# Nanobody variants against the transposon-transfer assisting protein

The target is the transposon-transfer assisting protein, or one domain of it: MVHFTVEEENLVCVYYKADRRRTMGRMTAALPDMDRDMQALARQTIRKLEAMTDADFEDMRFLFTDE

The starting nanobody, numbered sequentially along its chain, is: EVQLVESGGGVVQPGGSLRLSCAASGFTFSDGPMYWYRQAAGIERELIASINHLNVTRYVDSVKGRFTISRDNSENTMYLQMNSLRAEDTGLYYCAKDDIRPSPRNPSIPKPRHVWGQGTLVTVSS

Predicted structure:
Amino acid sequence: MVHFTVEEENLVCVYYKADRRRTMGRMTAALPDMDRDMQALARQTIRKLEAMTDADFEDMRFLFTDE
Amino acid sequence: EVQLVESGGGVVQPGGSLRLSCAASGFTFSDGPMYWYRQAAGIERELIASINHLNVTRYVDSVKGRFTISRDNSENTMYLQMNSLRAEDTGLYYCAKDDIRPSPRNPSIPKPRHVWGQGTLVTVSS
Repeated sequence: MVHFTVEEENLVCVYYKADRRRTMGRMTAALPDMDRDMQALARQTIRKLEAMTDADFEDMRFLFTDE
Repeated sequence: EVQLVESGGGVVQPGGSLRLSCAASGFTFSDGPMYWYRQAAGIERELIASINHLNVTRYVDSVKGRFTISRDNSENTMYLQMNSLRAEDTGLYYCAKDDIRPSPRNPSIPKPRHVWGQGTLVTVSS
């Protein structure tokens, strides 16, 4: 089961766009500009996004865009 | 240019309460998430709570129900209300904020950077 830490959830929120793959793409595109610690967090977050389905991501949408 | 200053730490008995503050100064251009971390002696710094720009709060299980994170945008200040304190809550408490700016390589892509405070010490001891 894919489980995000608080930091990972917030990182998804920063890069959120439409769906899982676009969100992953934006995060991947930012990797060269991140420092070492942020890159490590982002790579782990990308791995978790890859491991989940699009449906799983849609079910979590409220965590990324809600109050 | 973004600076964070923690305050409110001190010595308190078990079961007691403390309220930590994290005052942000400098540029307030980004609405990035803010965080509280703590570090006990000999242990890696651990994230305990966060609040994002939509006021969505998250907590680790060990503090749920006892700690409350909040923020006052008019004063650029984040707070951590700590109730029912226990000895294991002893440690150095840091605030952090994501300062979000356009990426140099692709300005349409955000680049977050953690900005850290200096820490405030909390000791829970009888």

All structures and outcomes described here are computed predictions, not experimental measurements.

## P to H at position 33, R to Y at 105, I to W at 109

With these edits, predicted association with the target deteriorates sharply. In the starting binder, P33 in CDR1 rests on target N10, while in CDR3, R105 meets target P32 and D33, and I109 meets target R26 and A30. The variant cannot be placed reliably, so crowding by the three new rings is only a possible explanation.

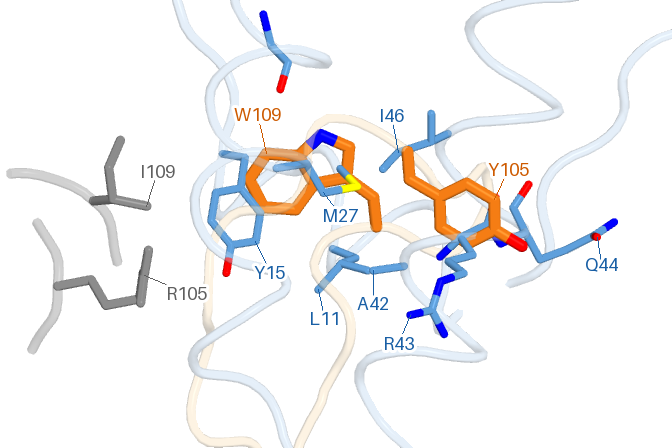
I to W at position 109 and R to Y at 105, overlaid on the earlier pose, with old side chains gray, new ones orange, and target L11, Y15, T23, M27, A42, R43, Q44 and I46 blue. Each close-up shows one of several predicted models, with close polar atoms joined by dashes; the text follows the consensus of the predictions, so the two can differ.

## P to Y at position 110, P to F at 112

This pair weakens predicted affinity relative to the start. Together, the two CDR3 prolines cover target V14, Y15 and M38. Their aromatic replacements yield no dependable pose, suggesting that this hydrophobic patch needs a compact fit.

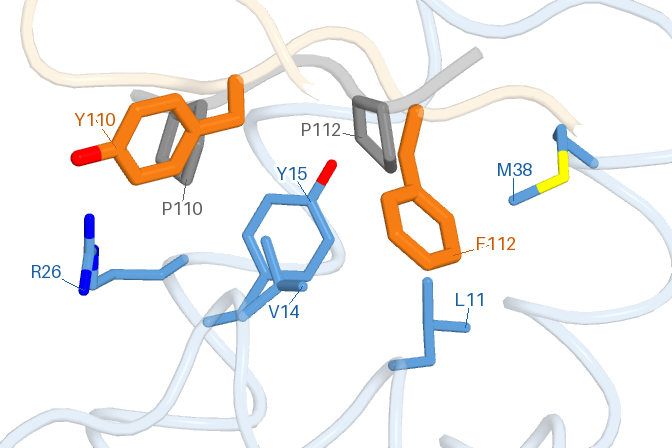
P to F at position 112 and P to Y at 110, with target L11, V14, Y15, R26 and M38.

## H to R at position 53, K to I at 111

Consider next these two edits. They greatly help predicted binding, and both are carried forward. Binder K111 lies against target D33 and hydrogen-bonds to its backbone, whereas I111 gives up that bond and contacts target A30, D33 and M34. A branched hydrocarbon plausibly suits alanine and methionine better than a charged lysine does. Position 53 in CDR2 makes no consistent contact before or after, but its contribution cannot be separated.

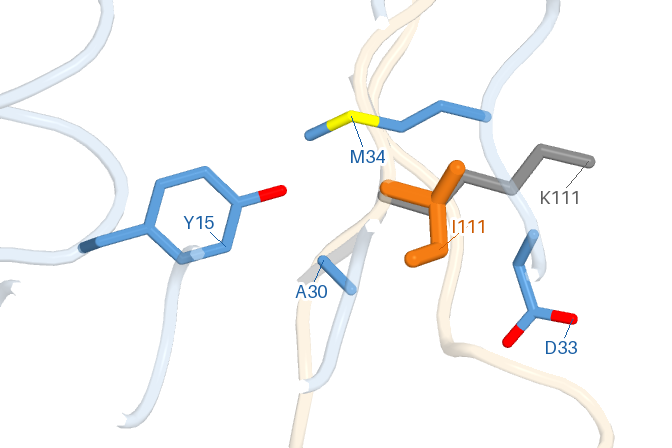
K to I at position 111, with target Y15, A30, D33 and M34.

## Y to K at position 35, R to K at 113

After these edits, modelled binding is reduced relative to the best design so far. Binder Y35 in CDR1 hydrogen-bonds to target N10, whereas lysine only grazes target E7 and N10, and binder I111 loses target M34. Position 113 stays peripheral, so the missing tyrosine is the likelier cause.

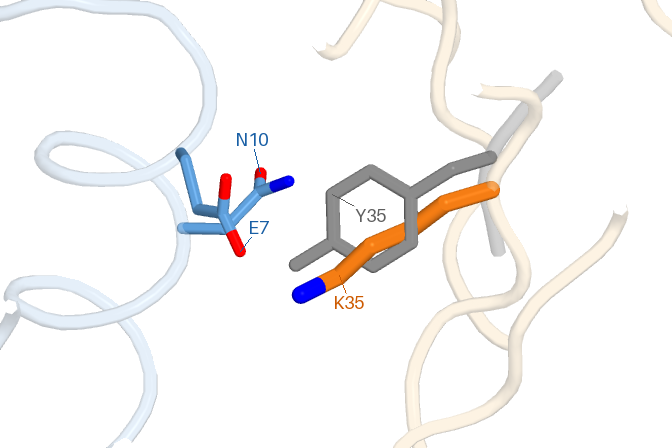
Y to K at position 35, with target E7 and N10.

## R to V at position 58, P to S at 112

Carrying these edits, the binder is expected to attach much less firmly. Its V58 in CDR2 still touches target V6 but cannot replace arginine's salt bridge to target E9. Its S112 keeps target M38 but trades packing against target Y15 for a backbone hydrogen bond. Other contacts rearrange, and lost charge pairing and a looser loop may both contribute.

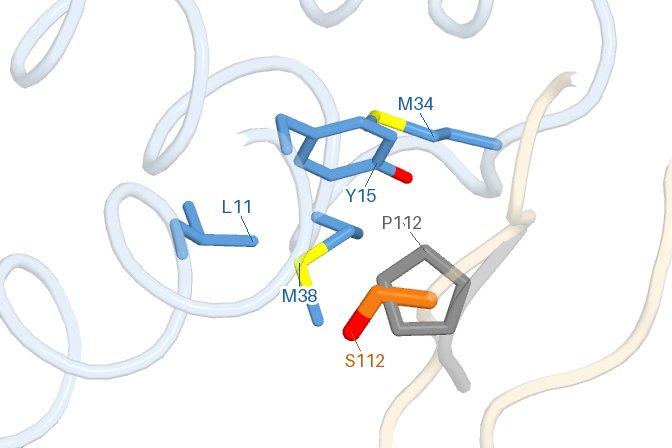
P to S at position 112, with target L11, Y15, M34 and M38.

## Y to F at position 35, R to G at 53, P to S at 110

For predicted binding, this combination is very harmful. Binder F35 reaches target N10 but lacks the hydroxyl to bond with it, and position 53 remains without a stable contact. Binder S110 keeps the backbone bond to target Y15 but loses proline's packing against target V14 and Y15. Nearby, binder S108 loses its bond to target R26, consistent with a less ordered CDR3.

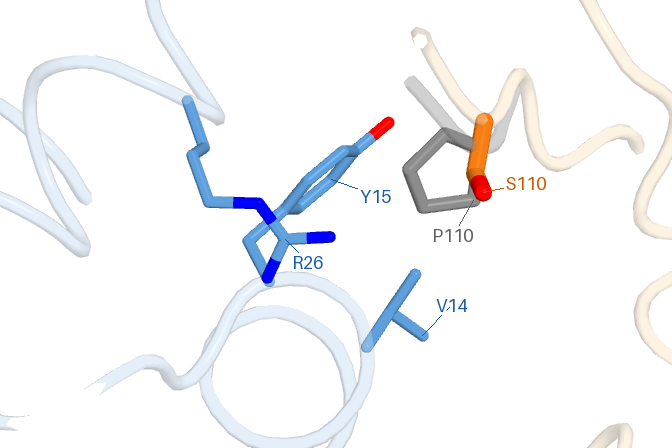
P to S at position 110, with target V14, Y15 and R26.

## N to D at position 52, R to F at 105, I to T at 109

With these edits, computed association deteriorates markedly. Binder R105 lies against target P32 and forms a salt bridge with target D33, which the uncharged phenylalanine merely brushes. The smaller T109 keeps target A30 but loses target R26. Position 52 has no stable contact in either form, which points tentatively to the CDR3 edits.

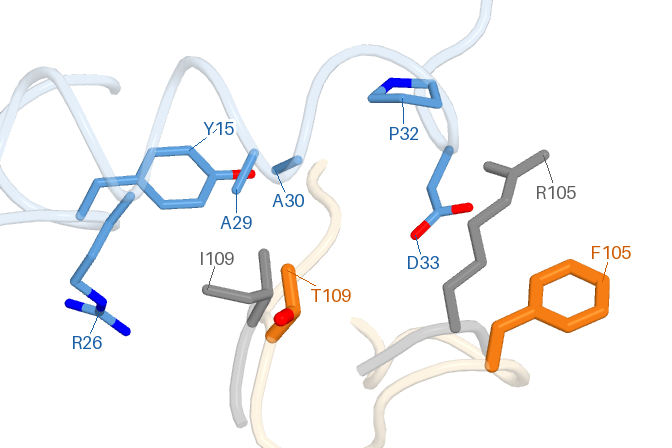
I to T at position 109 and R to F at 105, with target Y15, R26, A29, A30, P32 and D33.

## P to V at position 33, L to G at 54, H to F at 114

This set leaves predicted affinity about as it is and is not retained. Binder V33 meets target N10 as proline does. Glycine removes the contact between binder L54 and target D66, while F114 settles against target M38, which histidine scarcely reaches. The loss and gain may offset each other.

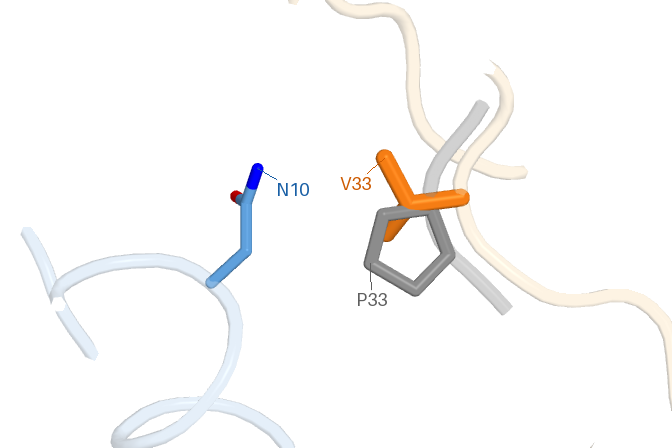
P to V at position 33, with target N10.

## D to Y at position 98, R to Y at 105, I to K at 109

Consider now three CDR3 edits. They severely hurt predicted binding, and no reliable pose remains to explain why. Tyrosine cannot reproduce the salt bridge from binder R105 to target D33, and K109 would bring positive charge near target R26. Binder D98 has no regular contact to lose.

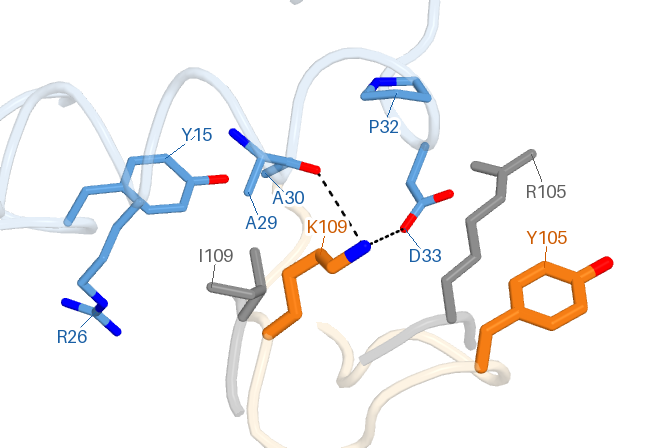
I to K at position 109 and R to Y at 105, with target Y15, R26, A29, A30, P32 and D33.

## Y to P at position 35, N to Y at 52

After this pair, modelled binding is greatly reduced. Binder P35 loses tyrosine's hydrogen bond to target N10, and binder I111 parts from target M34. The new Y52 bonds to target E9 and N10, yet this does not compensate. Proline may also distort the strand that holds position 35.

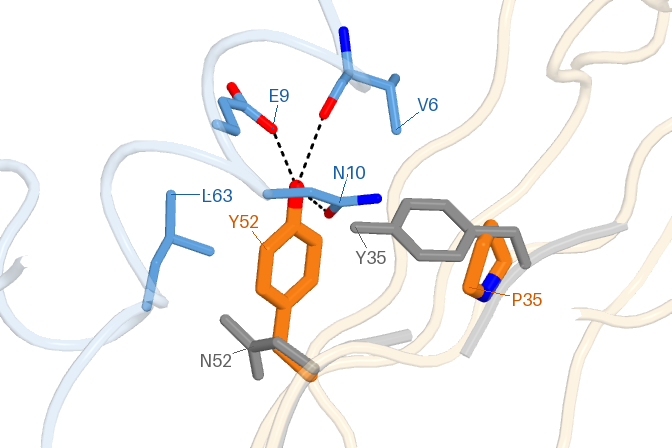
N to Y at position 52 and Y to P at 35, with the old binder overlaid on the new pose beside target V6, E9, N10 and L63.

## L to F at position 54, D to L at 98, I to L at 109

Carrying these edits, the binder is expected to attach more firmly, and it becomes the best design so far. Its F54 adds target C13 and T65 to the existing contact with target D66. Its L98 removes a charge and just reaches the nonpolar target M38. Its L109 keeps target R26 and moves from target A30 to A29, whose backbone gains a hydrogen bond from binder R105. Any of the three could account for the gain.

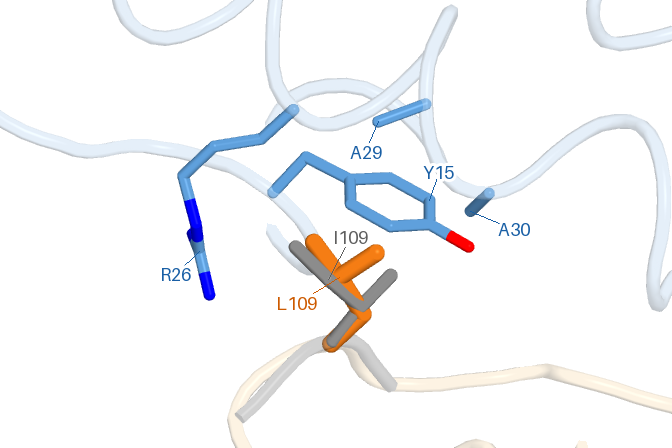
I to L at position 109, with target Y15, R26, A29 and A30.

## F to L at position 54, H to Y at 114

For predicted binding, these edits are beneficial, and both are kept. The restored binder L54 exchanges target C13 for F64 while retaining target T65 and D66, so phenylalanine appears dispensable. Binder Y114 contacts target M38, as histidine does by this stage, perhaps offering the methionine a broader ring. Binder N52 also gains a hydrogen bond to target N10.

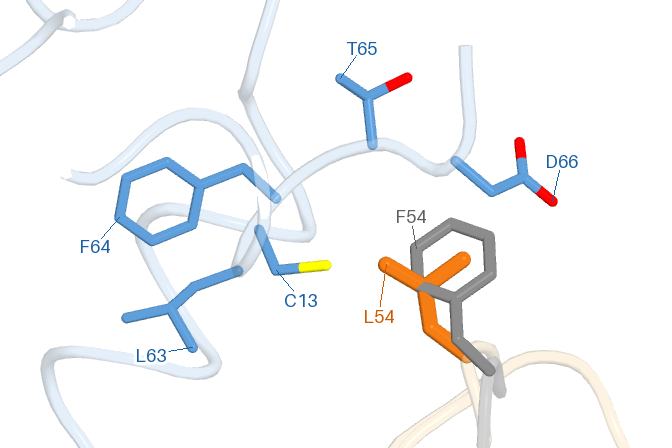
F to L at position 54, with target C13, L63, F64, T65 and D66.

## Y to V at position 35, P to Q at 112, R to I at 113

With these edits, predicted association deteriorates steeply. Binder V35 keeps target E7 but loses the bond to target N10, and I113 remains marginal. Binder Q112 gains bonds to target N10 and Y15, but the pose shifts, and binder L47, N52 and L54 each lose a contact. The new bonds seem unable to offset a disturbed overall fit.

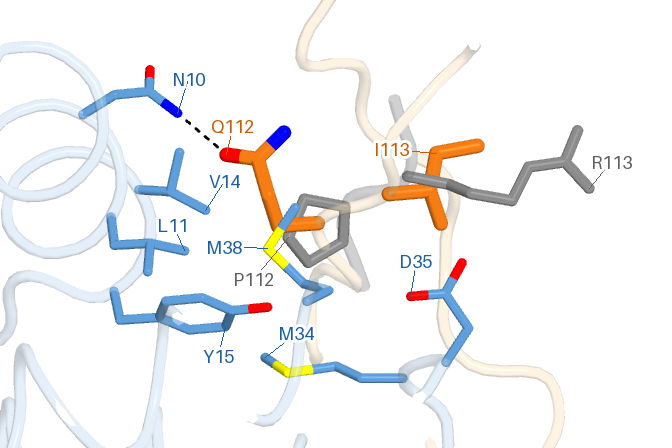
P to Q at position 112 and R to I at 113, with target N10, L11, V14, Y15, M34, D35 and M38.

## P to V at position 33, S to D at 108

This pair weakens computed affinity, although the local contacts do not show why. Binder V33 still meets target N10, and D108 preserves the backbone bond to target R26. The cost may arise in CDR2, where N52 loses target N10 and L54 loses target F64 and T65.

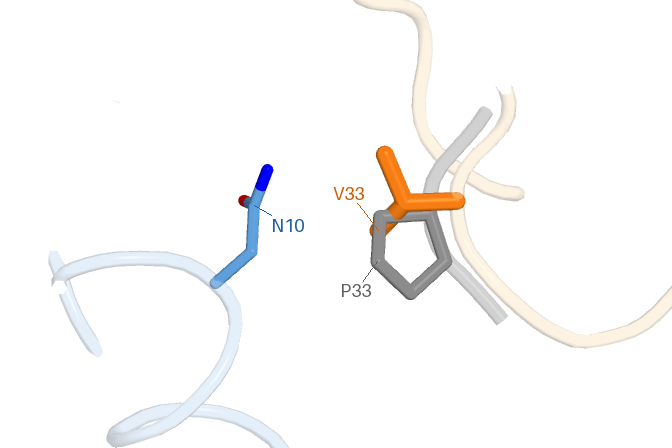
P to V at position 33, with target N10.

## N to D at position 52, I to L at 111

Consider two edits that preserve size. They hurt predicted binding. Binder D52 loses asparagine's bond to target N10, and its charge may be unwelcome near target E9. Binder L111 keeps target D33 but exchanges target A30 for M34. Neither edit is tested alone.

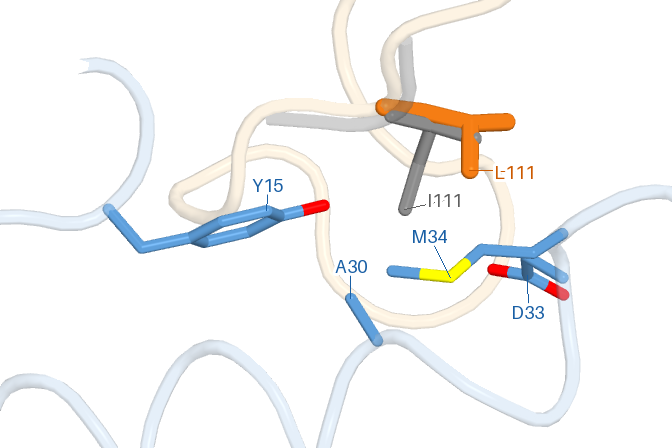
I to L at position 111, with target Y15, A30, D33 and M34.

## S to G at position 50, R to K at 113

After these edits, modelled binding is reduced. Glycine removes the faint contacts of binder S50 with target V6 and N10, while K113, like arginine, only skims target D35 and M38. Binder N52 loses target N10 and L54 loses target F64, possibly because CDR2 becomes more flexible.

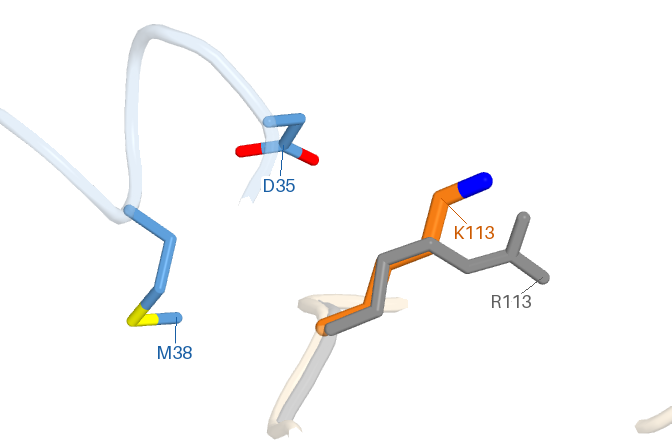
R to K at position 113, with target D35 and M38.

## The final design and what the target favors

The best design overall is the variant made by F to L at position 54 and H to Y at 114. It differs from the start by R53, L98, L109, I111 and Y114, has a confidently modelled interface, and is predicted to bind far better.

Its sequence is: EVQLVESGGGVVQPGGSLRLSCAASGFTFSDGPMYWYRQAAGIERELIASINRLNVTRYVDSVKGRFTISRDNSENTMYLQMNSLRAEDTGLYYCAKLDIRPSPRNPSLPIPRYVWGQGTLVTVSS

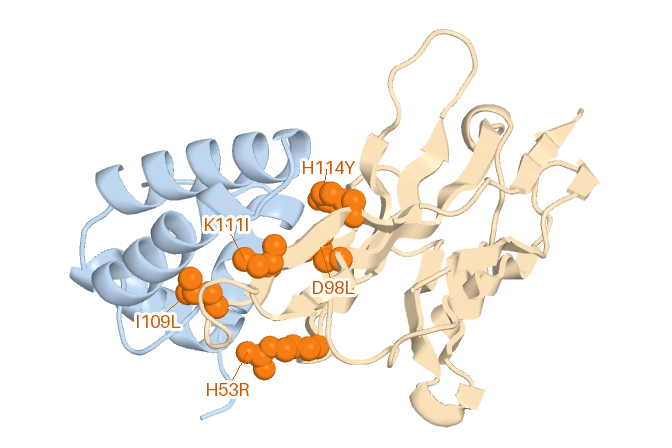
The final complex, with the target pale blue, the binder pale orange, and side chains that differ from the start as orange spheres.

Around target E7, E9 and N10, the predictions favor specific polar partners: binder Y35, N52 and framework Y37 for hydrogen bonds, and R58 for a salt bridge. Beside these, binder L47 covers target V6, L54 lies along target F64 to D66, and R53 bonds to the backbone of target F64.

In CDR3, they favor a positive R105 against target D33, followed by a largely nonpolar stretch. This comprises aliphatic L109 and I111 around target A30, compact prolines at 110 and 112 against target Y15, and an aromatic Y114 against target M38.

Every variant that replaces binder Y35, R105, P110 or P112, or puts a polar residue at 109, is predicted to bind less well, although always alongside other edits. The predictions therefore favor preserving these anchors, refining the nonpolar packing around them, and avoiding new hydrogen bonds that come at their expense.